A tryptophan lies in one strand of the target, a DUF2147 domain-containing protein, where it forms a largely nonpolar pocket with a methionine and an isoleucine. An 84-residue minibinder was modelled against this site and altered in rounds, each applying a few swaps to the running best. All structures and binding effects described here came from computation, and none was measured.

Target sequence: MSKLYITAFVLFLSLSSSMLAQSKADRIVGYYLTYDDETGKEKSQVQIFKAANGKYYGQIVWLKVPTDNGKPKLDAKNPDKQLQTKPILGLQMLKNFVYNASKDEWSEGSIYNPANGKTYNCFMKFENASKLKIRGFIGSSWMGLGKTAYWTKEANSR

Starting binder: QDFLDAYKSMQELMRDIEDFLMSDDDYGFGGGSSSASIAAALAAAFRAGPSALARFLRRNPEVREELRPYLEPYLEYLEELEQQ

Here is the predicted structure of the unmutated complex.
Amino acid sequence: MSKLYITAFVLFLSLSSSMLAQSKADRIVGYYLTYDDETGKEKSQVQIFKAANGKYYGQIVWLKVPTDNGKPKLDAKNPDKQLQTKPILGLQMLKNFVYNASKDEWSEGSIYNPANGKTYNCFMKFENASKLKIRGFIGSSWMGLGKTAYWTKEANSR
Amino acid sequence: QDFLDAYKSMQELMRDIEDFLMSDDDYGFGGGSSSASIAAALAAAFRAGPSALARFLRRNPEVREELRPYLEPYLEYLEELEQQ
């Protein structure tokens, strides 16, 4: 067996492992249906995508109720006054998530709430192939003051 | 002045906790580890002053333990108030 065949085989195995790791991290890319916590009815759809910097982001691409008094719902509580006139539809509210292979979760990211203009720490983890757990929290380790949502992965935008 | 700065930081934290637990959203958050009524009572006790906060935490040891990392700058001061 020549050294050339052994070298090529090792390079092939390395490329295959890297592609598998990328595939596992990219499972989160897609569309997710959200629900009202109290009624269980459909509330919005979030599109999660991977940006050029290698991190994951999400934006609201559909709202069950996109208007307020006949006008688009606005990001009116945003701390940046220039953004206060922008619609909530299309808002990028998930930012900077990084895949953690050992925990099989996307973490170190944030979630923004336009209802109060606040941003929270956040992680995301699949409960099963189509059910994504999202947990927002204050601080680094105070898990008692957190909220959780469960989103359903969908094939298509609404 | 270090204590006064820590107290102001705790006021802001209580406000942030209340905002987080009591706000609605567009993506379905629910089910915190404490009820909205507990968060509101904690915030009210904090706004009423250090003595009221100390009494609330004594009556609610579960909340005291959950907040321990944030309370440590105040522990000596709160203990002094309980002795009065």

At the start, binder Y27, in the loop after helix 1, filled that pocket among target W151, M93 and I111. Binder F20 and F29 lay against the target stretches around G136 and K147, binder D24 paired with target K43, and helix 4 rested on target W142.

Round 1 swapped I to L at position 17 and Y to H at position 27, which probably left the modelled binder holding the target far less tightly. Binder I17 had touched target L145, while binder Y27 had hydrogen-bonded to the backbone of target Y112. The variant could not be placed reliably. Histidine, smaller and more polar than tyrosine, may have suited the pocket poorly.

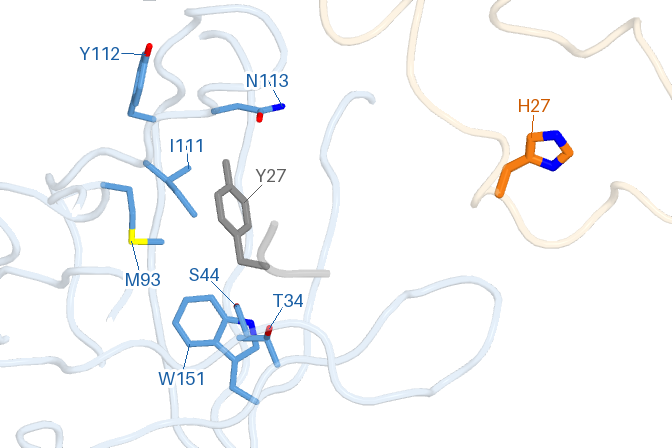
Y to H at position 27, with the old side chain gray, the new one orange, and target residues including M93, Y112 and W151 blue. These views use one predicted model apiece and draw its polar contacts as dashes; the text follows the consensus of the predictions, so the two can differ.

Round 2 swapped D to Q at position 25 and S to N at position 33. Predicted affinity went down sharply. The backbone of binder D25 had bonded to target K43, and binder S33 had only grazed target G146. No dependable pose emerged, and those modest contacts did not explain the drop.

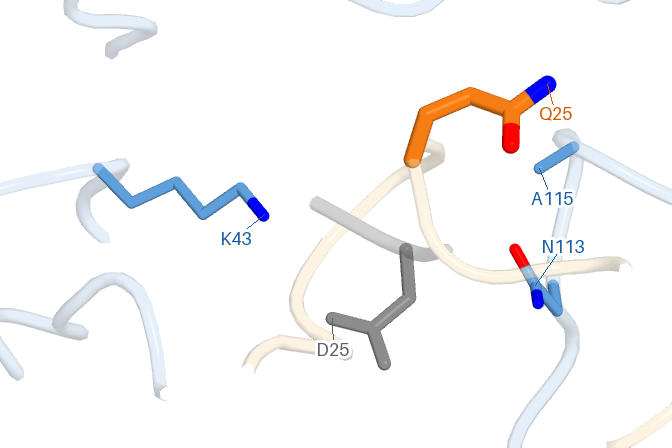
D to Q at position 25, near target K43, N113 and A115.

Round 3 swapped G to Q at position 28, G to M at position 32 and Y to F at position 70. Versus the running best, this was predicted to be much the weaker binder. Both glycines had skimmed the target, and binder Y70 had leaned on target W142. The new pose was uncertain, but side chains in place of glycines may have crowded the interface or restricted the backbone.

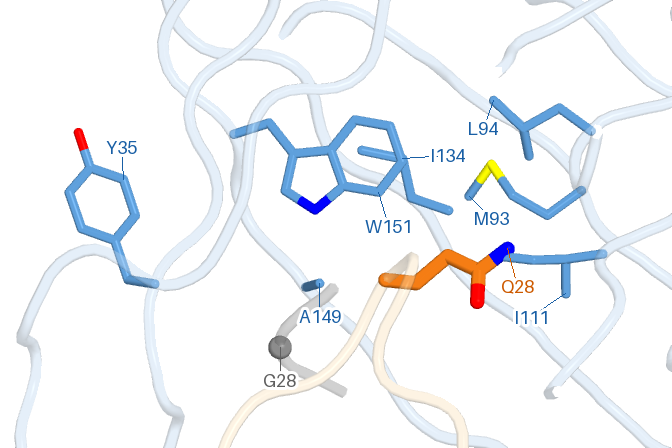
G to Q at position 28, with target Y35, A149 and W151.

Round 4 swapped E to Q at position 66 and L to F at position 67, rendering the binder more potent at binding in the prediction. Binder Q66 gave up a backbone hydrogen bond to target W142, but F67 kept its position's contact with that tryptophan and also reached target L145. Wider nonpolar coverage may have offset losses that included the salt bridge from binder D16 to target K118, though neither swap was tested alone. This variant became the running best.

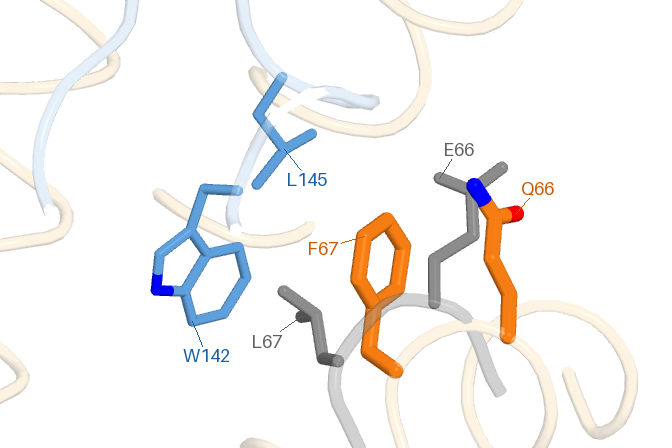
E to Q at position 66 and L to F at position 67, with target W142 and L145.

Round 5 swapped Y to Q at position 27, F to I at position 29 and G to K at position 30. These probably left the modelled binder attached far less tightly. Two aromatic rings were removed, including the one covering target I111 and I134, along with a glycine whose backbone had paired with target T148. Without a credible pose, the damage could not be apportioned.

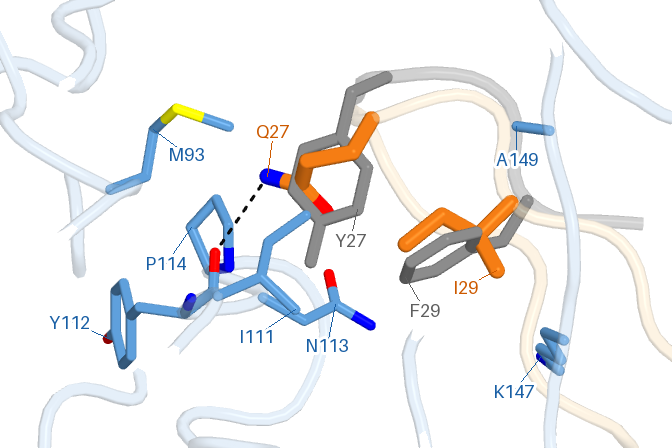
Y to Q at position 27 and F to I at position 29, with target M93, I111 and K147.

Round 6 swapped D to E at position 19, F to L at position 29 and L to I at position 78. Predicted affinity went up. Binder E19, one carbon longer than aspartate, now reached the oppositely charged target K118. Binder L29 covered less than phenylalanine had, yet retained target I134, K147, T148 and A149, suggesting that a ring was unnecessary there. Position 78 made no lasting target contact before or after. All three swaps were carried forward.

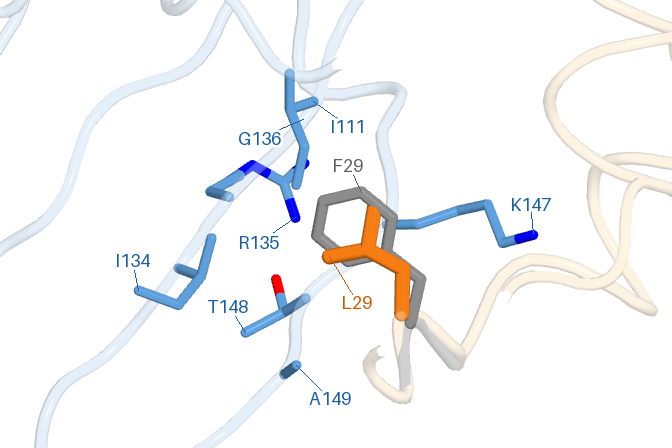
F to L at position 29, with target I134, K147, T148 and A149.

Round 7 swapped S to G at position 23 and G to V at position 30. Versus the running best, the variant was computed to be far weaker. Removing the serine hydroxyl cost a hydrogen bond to target K147. Binder V30 gained contact with target I111, N113 and K147, but the pose moved and binder D24 lost its salt bridge to target K43. The added bulk may have displaced the loop.

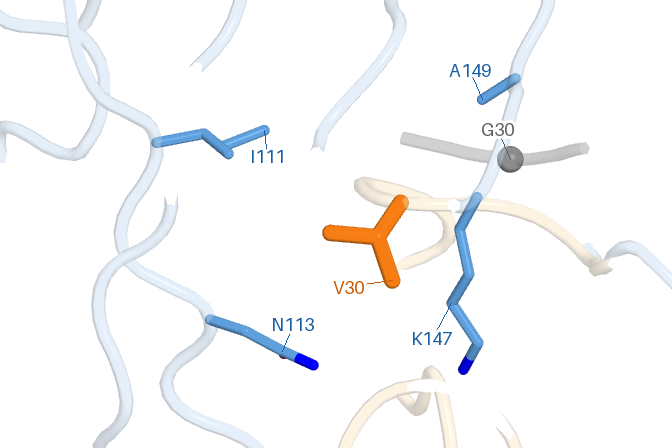
G to V at position 30, with target I111, N113 and K147.

Round 8 swapped S to G at position 23 and Y to F at position 27, which was predicted to render the binder much less potent at binding. Each swap deleted a hydroxyl, one previously bonded to target K147 and the other to the backbone of target Y112. Losing both may have loosened the loop, although no trustworthy pose was available to show it.

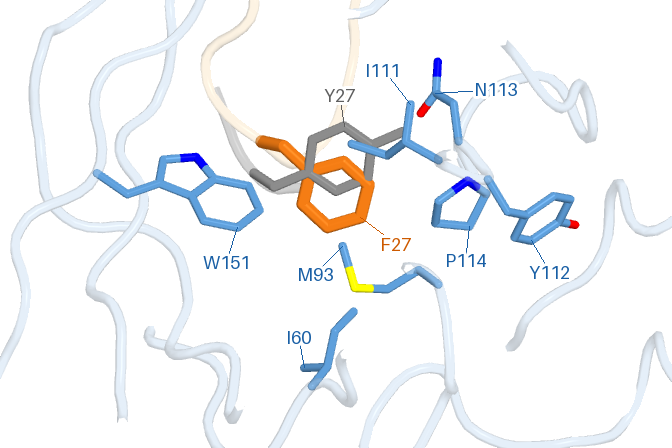
Y to F at position 27, with target M93, Y112 and W151.

Round 9 swapped Y to L at position 27 and L to E at position 29, probably leaving the modelled binder with a far looser grip. Its placement was unresolved. Leucine could not supply the tyrosine's side-chain hydrogen bond, and glutamate would have brought a charge against target I134 and A149, where shedding its water was likely to be costly.

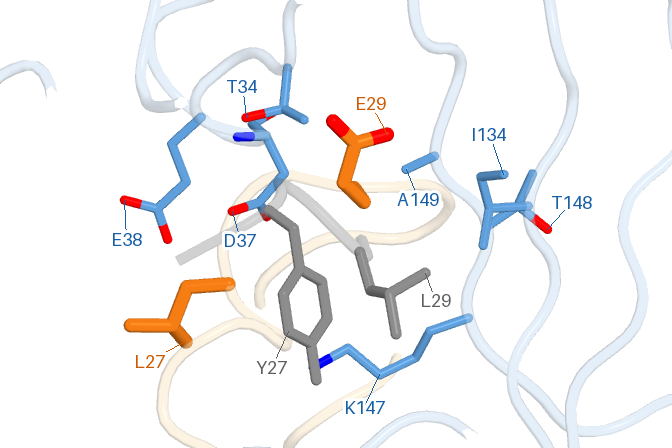
Y to L at position 27 and L to E at position 29, with target T34, I134 and A149.

Round 10 swapped L to F at position 21 and D to L at position 25. Predicted affinity fell steeply. Binder L21 had brushed target G146 and K147, and binder D25 had reached target K43 through its backbone. The variant found no convincing pose. Taken with round 2, this hinted that the aspartate helped shape the loop, something the contacts could not establish.

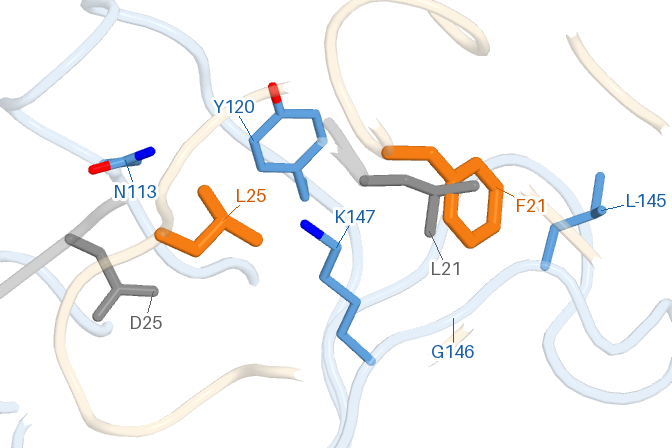
D to L at position 25 and L to F at position 21, with target N113, G146 and K147.

Round 11 swapped I to L at position 17 and D to F at position 26. Versus the running best, this was expected to be a much weaker binder. Position 17 traded target I138 for L145, and binder F26 spread across target K43, I60, L63, I88 and P114. However, binder D24 and D25 lost their bonds to target K43. The extra nonpolar contact apparently did not pay for the disturbed polar network.

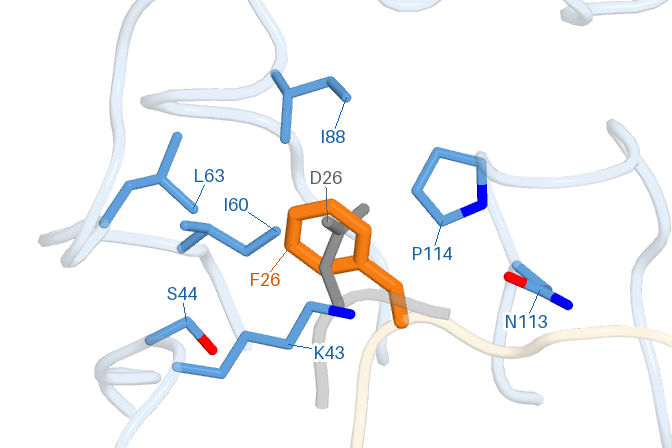
D to F at position 26, with target K43, I60, L63 and P114.

Round 12 swapped L to I at position 29 and S to D at position 35, rendering the modelled binder far less potent at binding. Binder D35 gained a salt bridge to target R135, but binder I29 no longer reached target I134, and the same two bonds to target K43 disappeared. Isoleucine branches closer to the backbone than leucine or phenylalanine, which may have altered how the loop sat.

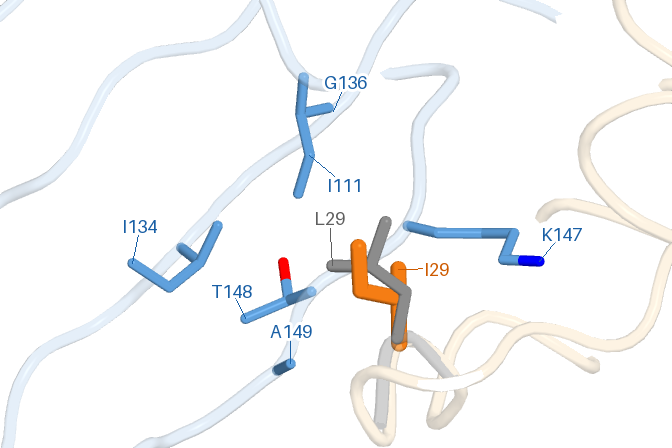
L to I at position 29, with target I134, K147 and A149.

Round 13 swapped D to W at position 16 and G to D at position 32. By the computation, the binder probably held on far less tightly. The old residues had made only glancing contact with target I138 and K147, respectively. Larger side chains may have been hard to accommodate, but with no reliable pose the cause remained unclear.

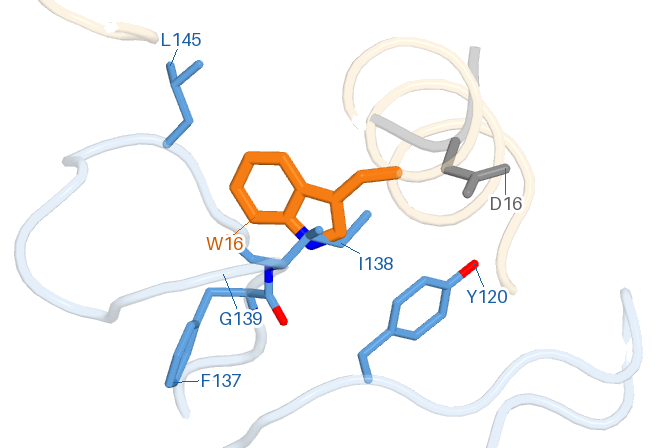
D to W at position 16, with target Y120, F137 and I138.

Round 14 swapped Y to T at position 27 and E to L at position 72. Predicted affinity went far down. Binder E72 had made no persistent target contact, so suspicion fell on the threonine, which was presumably too short to fill the pocket by target M93 and W151. The variant's position on the target was uncertain.

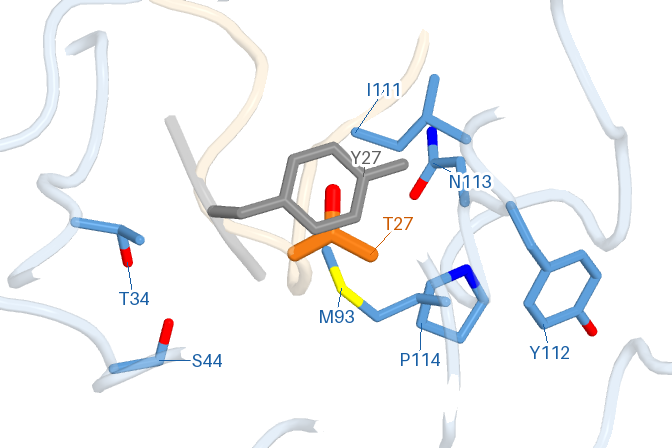
Y to T at position 27, with target T34, M93 and I111.

Round 15 swapped Y to F at position 27 and A to S at position 36. Versus the running best, the variant was predicted to be weaker by a wide margin. Binder F27 still sat among target M93, I111 and W151 but lacked the bond to target Y112, and the salt bridge to target K43 was lost. Position 36 had no stable target contact in either form, so the tyrosine hydroxyl seemed the likelier missing piece.

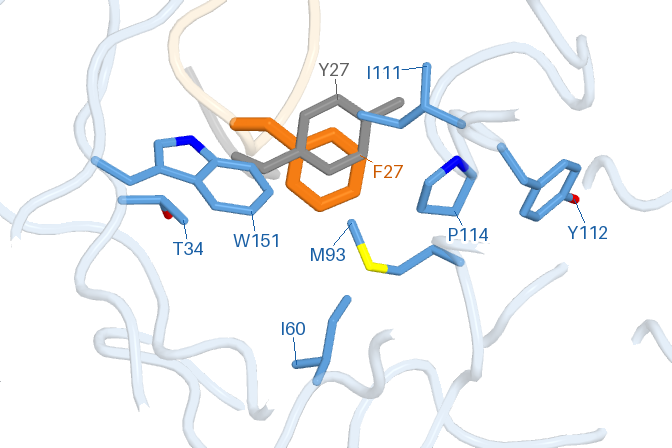
Y to F at position 27, with target I60, I111, Y112 and W151.

Round 16 swapped F to L at position 67 and Y to K at position 70, which rendered the binder more potent at binding, as computed. Binder F67 and Y70 had both lain on target L145, with the tyrosine also touching target M143. Afterwards binder L67 merely grazed target I138, and K70 had no regular partner. Elsewhere, binder S23 bonded to target N113 in place of its side-chain bond to K147, binder L21 settled on target K147, and binder S35 met target L145. The swapped residues' own contacts did not explain the gain, which may have come from this rearrangement. The variant became the running best.

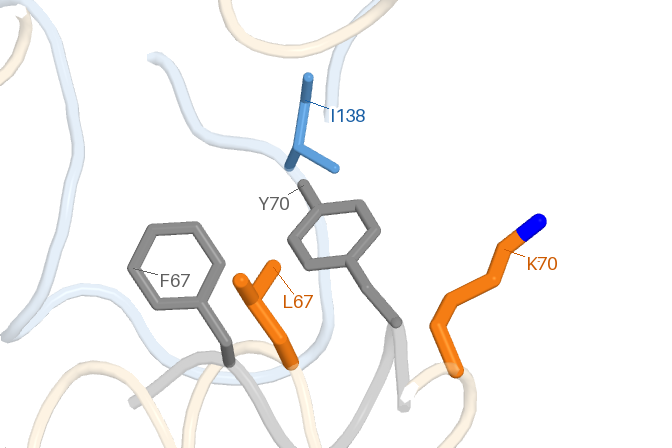
Y to K at position 70 and F to L at position 67, with target I138.

Round 17 swapped D to Y at position 16 and D to P at position 26, probably leaving the modelled binder much less tightly bound. Binder Y16 lay against target K118, Y120 and I138, while binder P26 kept the backbone bond to target S44 and added I60 and P114. Meanwhile binder S35 and I38 lost contact with target L145, so the new contacts may have come at the expense of helix 2.

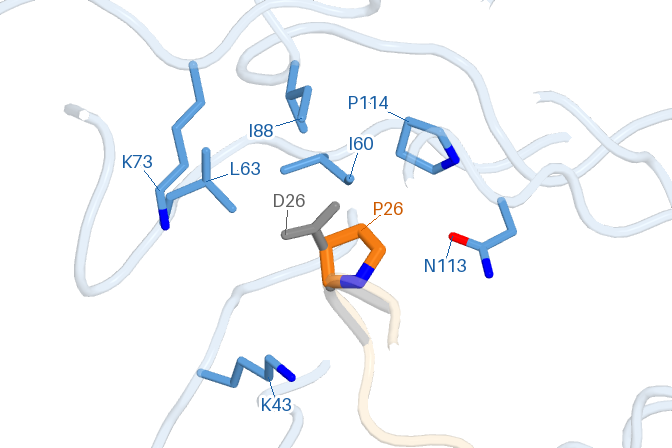
D to P at position 26, with target K43, I60 and P114.

The overall best was the round 16 design, predicted to bind far better than the start and with a confidently modelled interface. It carried D to E at position 19, F to L at position 29, E to Q at position 66, Y to K at position 70 and L to I at position 78, while position 67 had returned to leucine.

Final binder: QDFLDAYKSMQELMRDIEEFLMSDDDYGLGGGSSSASIAAALAAAFRAGPSALARFLRRNPEVREQLRPKLEPYLEYIEELEQQ

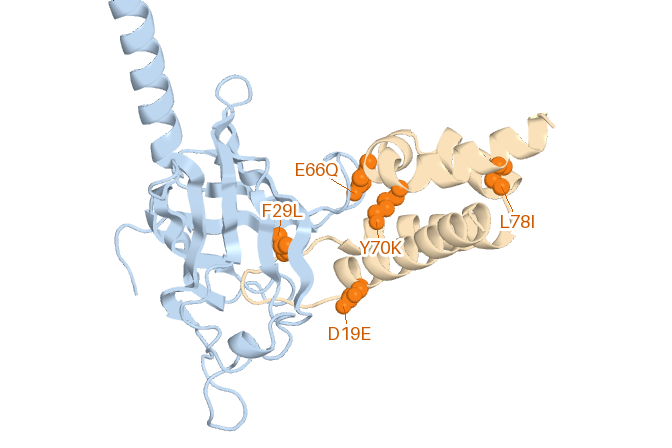
The final complex, with the target pale blue, the binder pale orange and side chains that differ from the start as orange spheres.

Because swaps always came in groups, preferences at single positions remained inferences. The predictions favored tyrosine at binder position 27, with its ring in the pocket by target W151 and its hydroxyl on the backbone of target Y112. At position 29 they favored leucine reaching target I134 and accepted phenylalanine. Binder F20, never varied, supplied a broad aromatic contact around target Y120, I138 and K147. Around these anchors, the favored loop kept S23, G30 and aspartates at positions 24 to 26, with D24 paired to target K43. Binder E19 met target K118, and binder I17, S35, I38, V63 and Q66 surrounded target L145, with no need for rings at positions 67 or 70. The predictions disfavored designs that replaced Y27, put isoleucine or glutamate at position 29, enlarged the glycines at positions 28, 30 or 32, or gained contacts at the cost of the loop's bonds to target K43.